The target is a ParB/Sulfiredoxin domain-containing protein from Bacteria, and the sequence shown may be only one domain of it.

Target sequence: MPVIDLAWHLDLPFWANGGKPFKVRPSAVAADRSRYPAQWERTMAADLRFALHARTRSTGQVVILDGIHRLLKASILGWPTVNVRLLTEADLDDIAIAAPR

Its binding site joins two kinds of surface. One is greasy: Trp8, Leu12, Pro13, Phe14, Trp15, Pro21 and Phe22 lie in or near the loops at one end, while Leu65, Leu92 and Ile95 form a second nonpolar area. The other is basic, with Lys23, Arg25, Arg42, Arg55 and Arg57 spread between and around these patches. A binder therefore has to offer nonpolar side chains in some places and acids in others.

The starting design is a minibinder of 84 residues.

Starting design: MKKYYNLLDDDYDKEALREVLRSLKFPEAFIDAFVEGFEELYEEYKEAGAEIFIGPGKSWIFADAINDPEVRKKYGLKPYYFLN

Structure prediction before any mutation:
């Protein structure tokens, strides 16, 4: 999966700062790692052998469900592609009905 | 619960979001922080086409927000509240 087709996720404030969710854009971490050392450390510790999880919207757009730290790492390292596993509606239904245990 | 919720659907409602998070046993202090942050950014997420799924199974985007070590420490969260 081309990184450039997924990179729009990096400009959304998915990550926490100081225990507050939805405050930090992954692109801001790449631009100033000294300001966000914990998120930088998590990004560089990410394991790109594991596929990102995503789904395809009816418009054809691929939306990431899991793996934004892996995406940012791949972008920083200049990788042209990342491994992506596309989840189906059946996969999402299985996740939702996996009863709390 | 029978299904995940996509928080970017047209029927988003702040109080409905709080009830979903309560049903998943999140602490009230965390729920306040989550809803406050999400309210400020809801339109940006919707315009971009992002999806945030939440339910008794997994929330792929939600997992990043909850699994942040500073968030877990601050609110006493267990990893993946909805993963069993």
């Amino acid at each position: 999966m081309p990184v450039i087709d997924l990179a729009w996720h990096l400009d959304l404030p998915f990550w926490a700062n100081g225990g507050k969710p939805f405050k930090v854009r992954p692109s801001a971490v790449a631009a100033d790692r000294s300001r966000y050392p914990a998120q930088w450390e998590r990004t560089m510790a990410a394991d790109l052998r594991f596929a990102l999880h995503a789904r395809t919207r009816s418009t054809g757009q691929v939306v990431i469900l899991d793996g934004i730290h892996r995406l940012l790492k791949a972008s920083i390292l200049g990788w042209p592609t990342v491994n992506v596993r596309l989840l189906t509606e059946a996969d999402l239904d299985d996740i939702a009905i996996a009863a709390p245990r | 619960m029978k299904k995940y919720y996509n928080l970017l659907d047209d029927d988003y409602d702040k109080e409905a979001l709080r009830e979903v998070l309560r049903s998943l046993k999140f602490p009230e202090a965390f729920i306040d922080a989550f809803v406050e942050g999400f309210e400020e950014l809801y339109e940006e997420y919707k315009e971009a086409g992002a999806e945030i799924f939440i339910g008794p199974g997994k929330s792929w985007i939600f997992a990043d927000a909850i699994n942040d070590p500073e968030v877990r420490k601050k609110y006493g969260l267990k990893p993946y509240y909805f993963l069993n």

Its second helix sets Phe34, Phe38 and Leu41 against target Phe22, and pairs Glu40 with Lys23 and Glu44 with Arg25. In the loops that follow, Glu51 pairs with Arg55 and Arg57, Phe53 covers Leu65 and Leu92, and Asp68 pairs with Arg42 while hydrogen bonding to Gln39.

Every structure and every binding outcome described here is computed, not measured, and none of it shows that a design binds in reality. Each trial is compared with the parent sequence, the best design so far.

## Trial 1: Pro56Glu + Phe62Leu

Pro56Glu and Phe62Leu together are expected to help, and both are carried forward. These loop positions sit at the margin of the interface. Pro56 only grazes target Ala96, and Glu56 has no steady contact; Phe62 has none, while Leu62 lightly meets Leu65 and Ile95. The clearer gains lie elsewhere: binder Leu83 reaches Phe50, and Asn84 hydrogen bonds to Arg42. The contacts do not show how the changes produce those gains, or which change matters more.

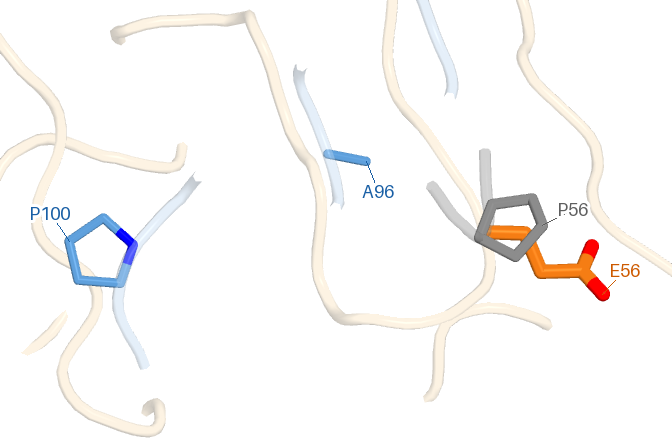
Close-up of Pro56Glu near target residues Ala96 and Pro100, with the old side chain in gray, the new one in orange and the target's residues in blue. The close-ups each come from a single predicted structure, whose polar contacts are dashed; the text counts only contacts that most of the models share.

## Trial 2: Lys58Phe + Asp68Ile

With Lys58Phe and Asp68Ile, predicted affinity falls sharply, so the parent sequence stays. Asp68 lies in a loop beside Ala16, pairs with Arg42 and hydrogen bonds to Gln39. Ile68 still touches Arg42 but has neither polar contact. A likely reason for part of the loss is that a nonpolar side chain cannot answer arginine's positive charge. Position 58 makes only glancing contacts before and after, though its share of the loss cannot be separated.

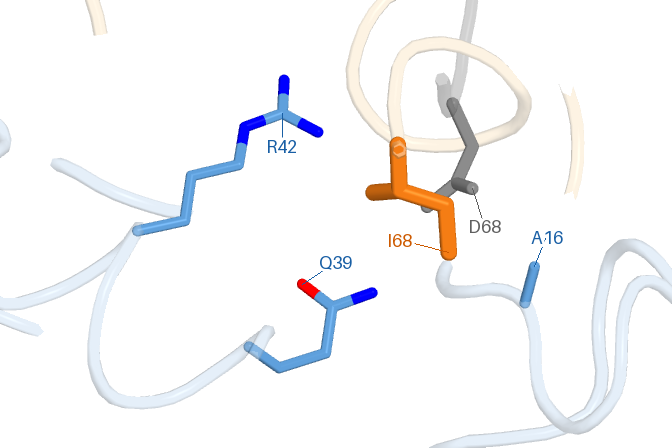
Close-up of Asp68Ile with target residues Ala16, Gln39 and Arg42.

## Trial 3: Asp68His + Val71Ser

Asp68His plus Val71Ser is expected to be a weaker binder than the parent sequence, which is retained. His68 gives up the contacts with Arg42 and Gln39 and rests on Ala38 instead. On the third helix, Val71 sits against Gly19, whereas the smaller, more polar Ser71 touches Ala16 and Gly19 only lightly. The binder also shifts, and Asn84 loses its hydrogen bond to Arg42. Losing the acid opposite Arg42 probably contributes, but the two changes are not tested apart.

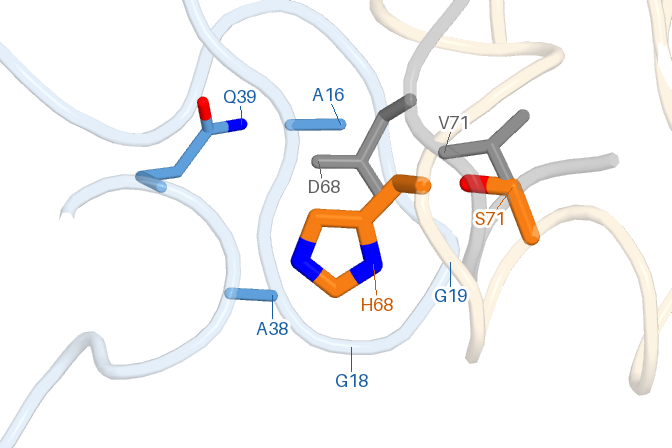
Close-up of Asp68His and Val71Ser with target residues Ala16, Gly18, Gly19, Ala38 and Gln39, the old binder laid onto the new pose.

## Trial 4: Phe38Asp + Phe53His

Phe38Asp and Phe53His are predicted to weaken binding severely, and neither is kept. In the parent sequence, Phe38 lies on the second helix against Phe22, and Phe53 contacts Arg55, Leu65 and Leu92 from a loop. For the variant, the model cannot place the binder reliably, so no new contacts can be read. A plausible explanation is that a charged side chain and a more polar ring suit these greasy surfaces poorly.

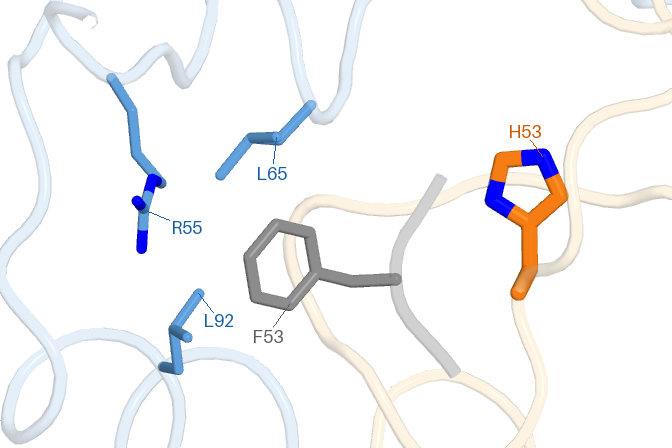
Close-up of Phe53His with target residues Arg55, Leu65 and Leu92, the variant laid onto the earlier design's pose.

## Trial 5: Leu62Lys + Ala65Glu

The pair Leu62Lys and Ala65Glu brings a predicted loss, leaving the parent sequence in place. Ala65 sits in a loop against Pro21 and Phe22, and Glu65 still touches both. Lys62 keeps a slight contact with Leu65 but not with Ile95. Away from the changes, Leu83 leaves Phe50 and Asn84 leaves Arg42. Placing charge beside nonpolar residues may be unfavorable at both positions, although the local contacts alone do not account for the result.

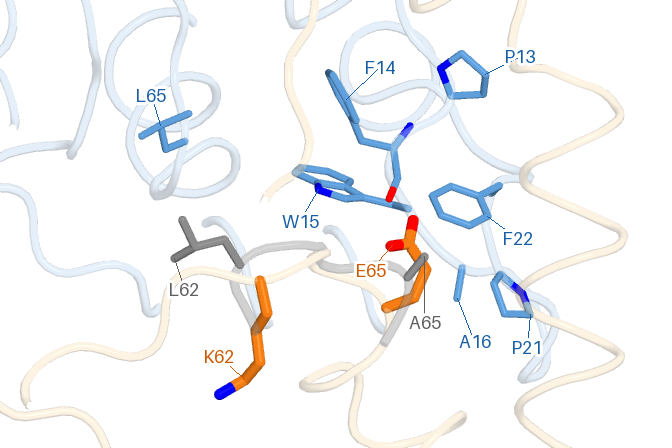
Close-up of Ala65Glu and Leu62Lys with target residues Pro13, Phe14, Trp15, Ala16, Pro21, Phe22 and Leu65.

## Trial 6: Glu51Arg + Leu83Glu

Glu51Arg with Leu83Glu is expected to hurt badly; the parent sequence is unchanged. Glu51 forms a salt bridge with Arg55 and lies against Val63. Arg51 instead brings a positive charge close to target Arg57, so repulsion is a reasonable inference. At the other position, Leu83 rests on Phe50, a contact that Glu83 does not replace. The binder shifts as well, and Asp68 loses its salt bridge with Arg42. How much each change costs remains unresolved.

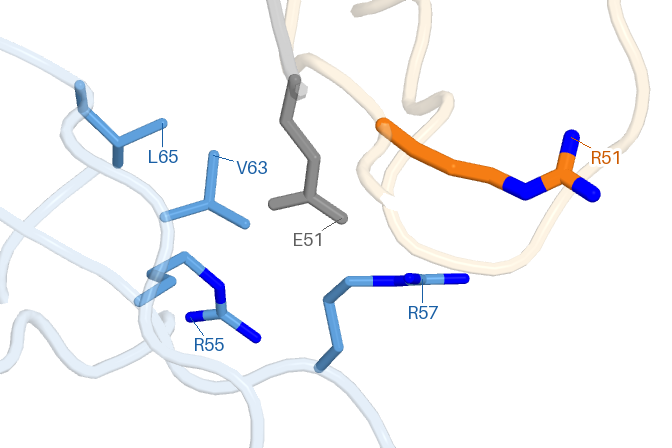
Close-up of Glu51Arg with target residues Arg55, Arg57, Val63 and Leu65.

## Trial 7: Glu44Gln + Asp68Glu

Glu44Gln and Asp68Glu lower the predicted affinity, and the parent sequence carries on. Glu44, on the second helix, touches Leu12 and pairs with Arg25; Gln44 keeps only a hydrogen bond to Arg25. Glu68 holds on to the salt bridge with Arg42 and the hydrogen bond to Gln39, and adds contacts around Trp15 and Ala16. Keeping the acid is thus not enough to preserve the prediction. The neutral Gln44 and the lost contacts of Asn84 with Arg42, Ala46 and Arg70 may both contribute.

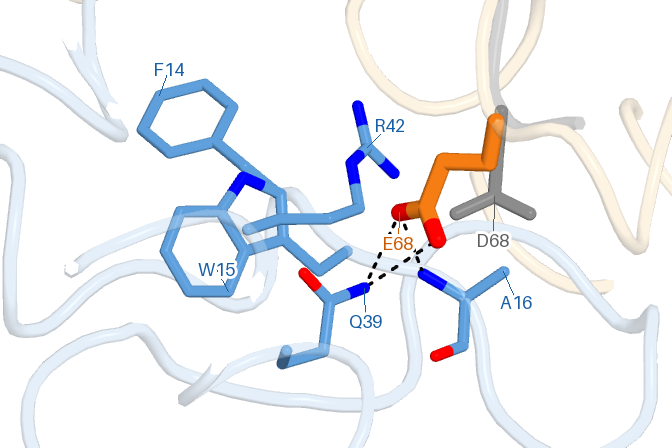
Close-up of Asp68Glu with target residues Phe14, Trp15, Ala16, Gln39 and Arg42.

## Trial 8: Lys58Ile + Glu70Leu

For Lys58Ile plus Glu70Leu the model gives a large predicted loss, and the parent sequence remains. Lys58 grazes Ala96 and Ile97, while Ile58 has no steady contact. On the third helix, Glu70 lightly meets Gly18 and Gly19, and Leu70 sits more firmly against Gly18. That local gain accompanies a shifted binder in which Tyr45 and Ala65 leave Phe22 and Asp68 loses its hydrogen bond to Gln39. These distant losses fit the fall, but their cause is unclear.

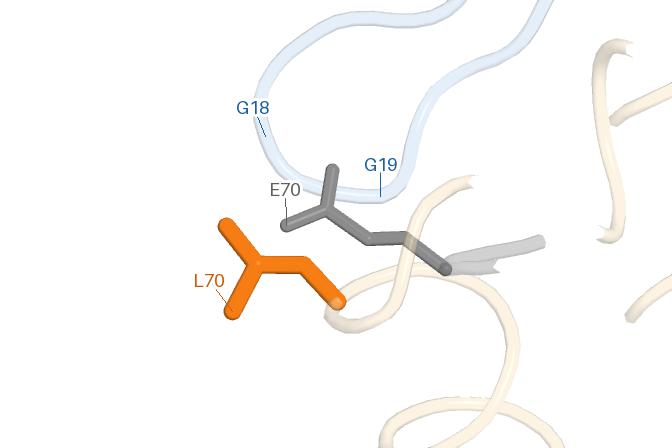
Close-up of Glu70Leu with target residues Gly18 and Gly19.

## Trial 9: Tyr4Phe + Ala65Asp

Tyr4Phe together with Ala65Asp is predicted to weaken binding, so neither change is adopted. Tyr4 lies against Leu92 and Asp93; in the variant these contacts disappear, and the backbone of Phe4 hydrogen bonds to that of Ile97. Asp65 gains hydrogen bonds to the backbone of Ala16 and Phe22, yet Asn84 loses Arg42. The new polar contacts evidently do not offset the other effects in the model, perhaps because a charge fits poorly in this largely nonpolar pocket.

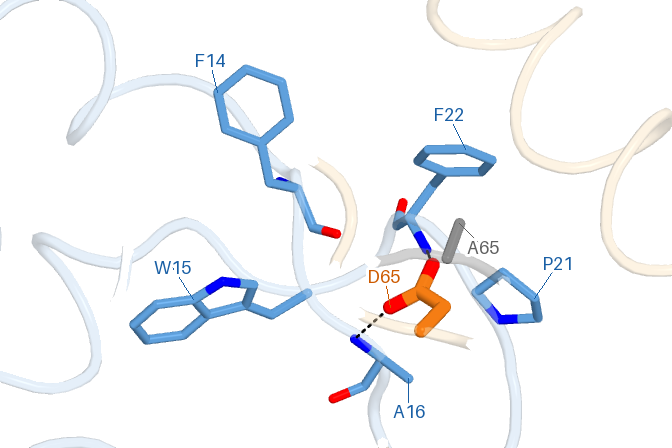
Close-up of Ala65Asp with target residues Phe14, Trp15, Ala16, Pro21 and Phe22.

## Trial 10: Phe53Met + Leu83Phe

Phe53Met and Leu83Phe make for a weaker predicted binder, and the parent sequence holds. Phe53 spans Arg55, Leu65 and Leu92, whereas Met53 only brushes Arg55. Phe83 leaves Phe50 for a different area, touching target His53, Leu65, Asp66, Leu87 and Ile95. As the binder shifts, Tyr45 loses its contacts with Pro13 and Phe22. The flat aromatic ring at position 53 may suit this surface better than methionine, though the new placement of Phe83 clouds the comparison.

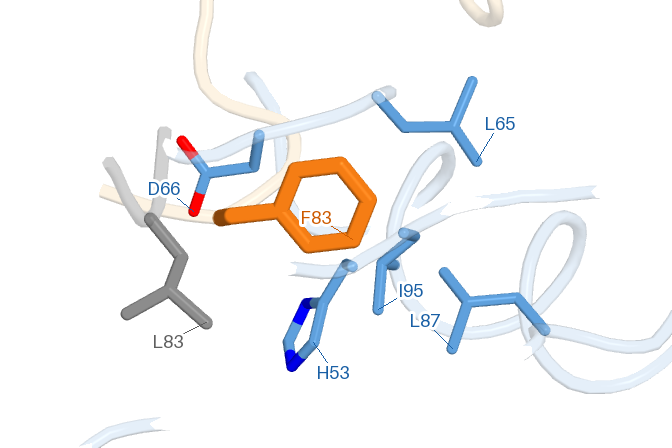
Close-up of Leu83Phe with target residues His53, Leu65, Asp66, Leu87 and Ile95, the old binder laid onto the new pose.

## Trial 11: Ala65Tyr + Asn84Trp

Ala65Tyr combined with Asn84Trp is expected to hurt, and the parent sequence stands. Tyr65 touches Ala16 and Pro21 and hydrogen bonds to the backbone of Gly19. Trp84, however, abandons the Arg42, Ala46, His69 and Arg70 region for His53 and Ile95. The binder shifts, and Asp68 also loses its salt bridge with Arg42. Trading the small, polar Asn84 for a large aromatic probably disrupts this end of the interface, but Tyr65 may share the cost.

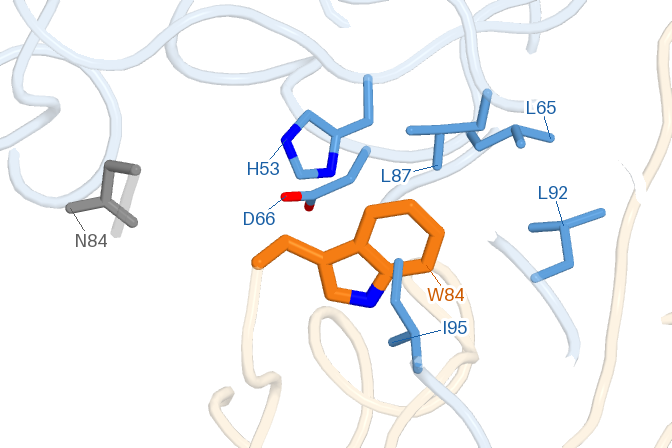
Close-up of Asn84Trp with target residues His53, Leu65, Asp66, Leu87, Leu92 and Ile95, the old binder laid onto the new pose.

## Trial 12: Leu62Pro + Tyr80Phe

Leu62Pro and Tyr80Phe bring a predicted loss, and the parent sequence is kept. Leu62 has light contacts with Leu65 and Ile95 that Pro62 does not retain. Position 80 has no steady target contact with either side chain. Leu83 again leaves Phe50, and Asn84 leaves Arg42. Those losses match the weaker prediction, but the contacts do not reveal which change causes them.

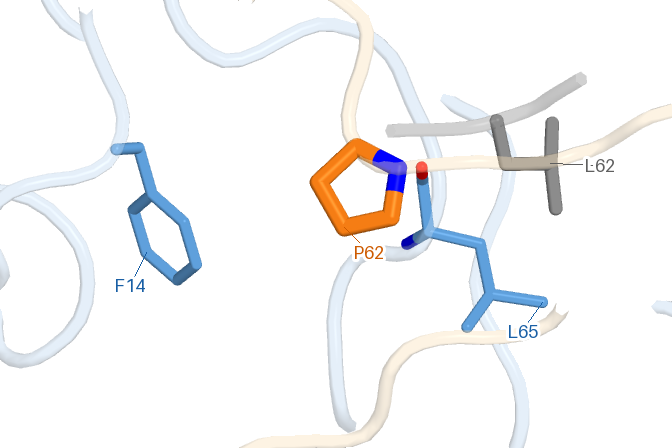
Close-up of Leu62Pro with target residues Phe14 and Leu65, the old binder laid onto the new pose.

## Trial 13: Asp64Ser + Lys78Gly

Predicted affinity falls with Asp64Ser plus Lys78Gly, which are both set aside. Asp64 lies against Trp15 and forms a salt bridge with Arg42; Ser64 has no steady contact. Losing that negative charge is a likely contributor. Lys78 sits near the like-charged Arg101, so Gly78 removes a possible repulsion, yet the pair still scores no benefit. The binder shifts, with Ala65 leaving Phe22 and Asn84 leaving Arg42.

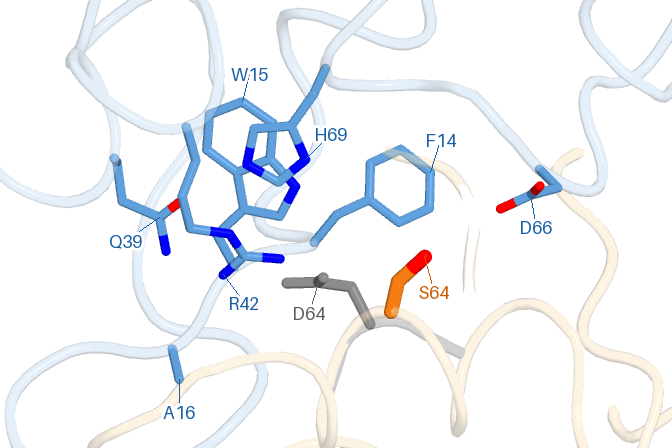
Close-up of Asp64Ser with target residues Phe14, Trp15, Ala16, Gln39, Arg42, Asp66 and His69.

## Trial 14: Glu44Leu + Ile54Val

Glu44Leu and Ile54Val are predicted to strengthen binding, and they join the parent sequence. Glu44 touches Leu12 and pairs with Arg25. Leu44 gives up that salt bridge but covers both Leu12 and Pro13, where a nonpolar side chain plausibly fits better. Position 54 has no steady target contact before or after. Leu62 also settles against Ile95, though the separate contribution of each change is unknown.

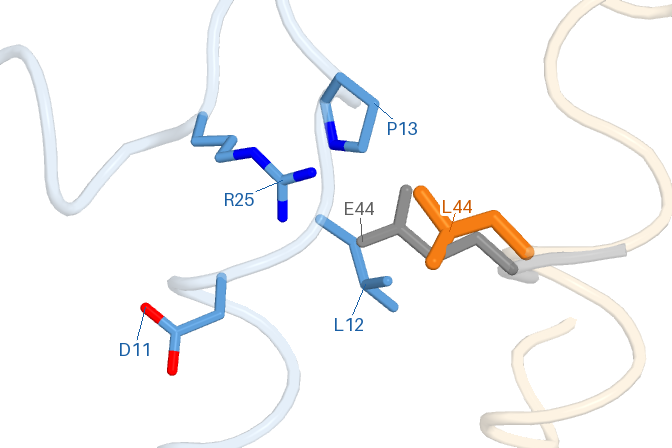
Close-up of Glu44Leu with target residues Asp11, Leu12, Pro13 and Arg25.

## Trial 15: Leu41Ala + Lys74Ala

Leu41Ala with Lys74Ala gives a predicted gain, and both changes carry forward. Leu41 covers Pro13 and Phe22 from the second helix, while Ala41 only grazes Pro13. Lys74 rests on Gly19, and Ala74 touches it lightly. Elsewhere, Phe34 reaches Pro21, Ile52 reaches Phe22, and the backbone of Ala48 hydrogen bonds to Gln61, but Tyr4 leaves Leu92. Smaller side chains may let neighbors settle closer; the contacts do not settle the matter.

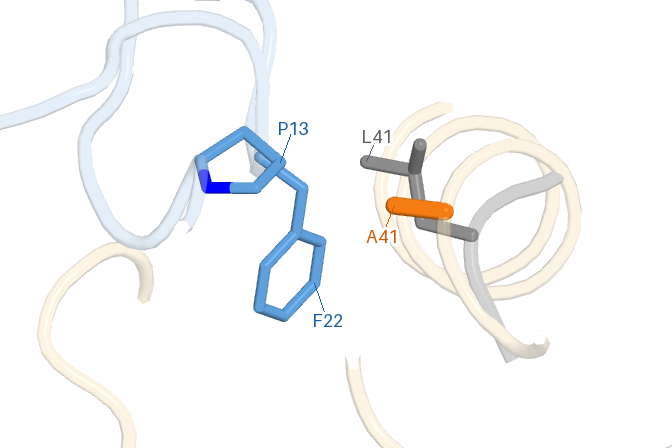
Close-up of Leu41Ala with target residues Pro13 and Phe22.

## Trial 16: Phe34Glu + Leu44Tyr

Phe34Glu plus Leu44Tyr is expected to be a far weaker binder, so the parent sequence stays. Phe34 lies against Pro21 and Phe22, and Leu44 against Pro13. The model finds no dependable placement for the variant, leaving its contacts unreadable. Putting a negative charge where an aromatic ring meets nonpolar residues is a plausible cause, but Tyr44 cannot be cleared.

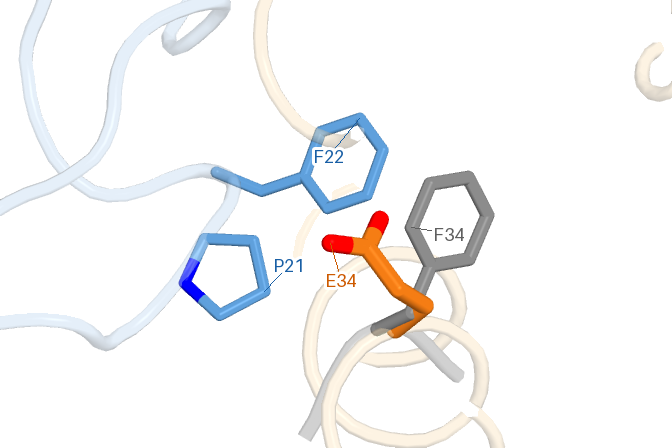
Close-up of Phe34Glu with target residues Pro21 and Phe22.

## Trial 17: Ala48Lys + Asp64Ser

Ala48Lys and Asp64Ser are predicted to weaken binding, and the parent sequence is retained. Lys48 keeps Ala48's contacts with Trp8 and Leu12, along with the backbone hydrogen bond to Gln61. Ser64 only skims Phe14 and Trp15 and loses the salt bridge with Arg42, a likely part of the cost. Leu44 also leaves Pro13, and Ile52 leaves Phe22.

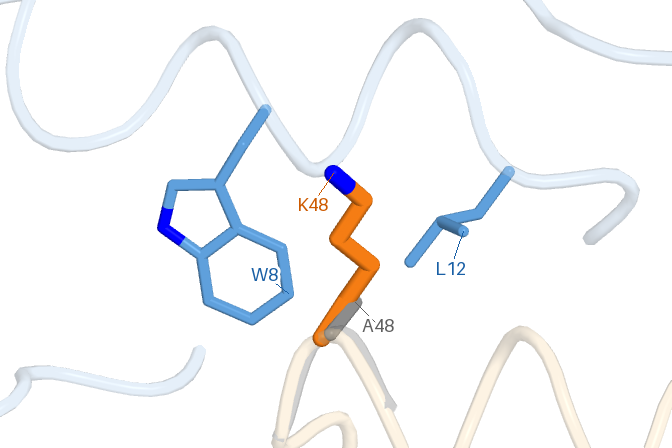
Close-up of Ala48Lys with target residues Trp8 and Leu12.

## The overall best design

The best design is the one reached in Trial 15. It carries Pro56Glu, Phe62Leu, Glu44Leu, Ile54Val, Leu41Ala and Lys74Ala, and its predicted affinity is far above that of the starting design.

Final design: MKKYYNLLDDDYDKEALREVLRSLKFPEAFIDAFVEGFEEAYELYKEAGAEIFVGEGKSWILADAINDPEVRKAYGLKPYYFLN

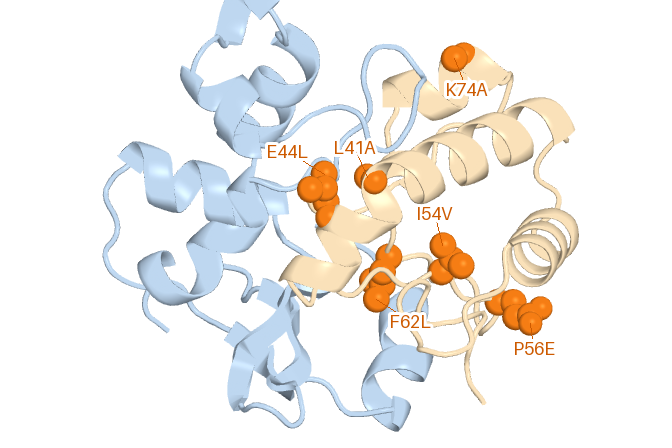
The whole final complex, with the target in pale blue, the binder in pale orange and the side chains that differ from the start as orange spheres.

## What this target wants from a binder

The predictions favor nonpolar side chains facing the target's greasy loops. Binder Phe34 and Phe38 meet Phe22, and Leu44 meets Pro13; acids at 34 and 38 accompany large predicted losses. Phe53 serves the Leu65 and Leu92 area, where neither histidine nor methionine does as well in the combinations tried.

Acids belong opposite the arginines. Glu51 pairs with Arg55, while Asp64 and Asp68 pair with Arg42. Arginine at 51, serine at 64, and isoleucine or histidine at 68 all accompany losses. Glutamate at 68 keeps the pairing but also comes with a loss, so aspartate is the safer choice. An acid is not needed everywhere: at 44, leucine is favored over the original glutamate despite losing Arg25.

Size matters too. Ala65 is best left small, since glutamate, aspartate and tyrosine all come with losses, and alanine is accepted at 41 and 74. Leu83 against Phe50 and Asn84 around Arg42 are worth preserving. Because every trial pairs two changes, these lessons describe what the predictions favor, not the proven effect of any single residue.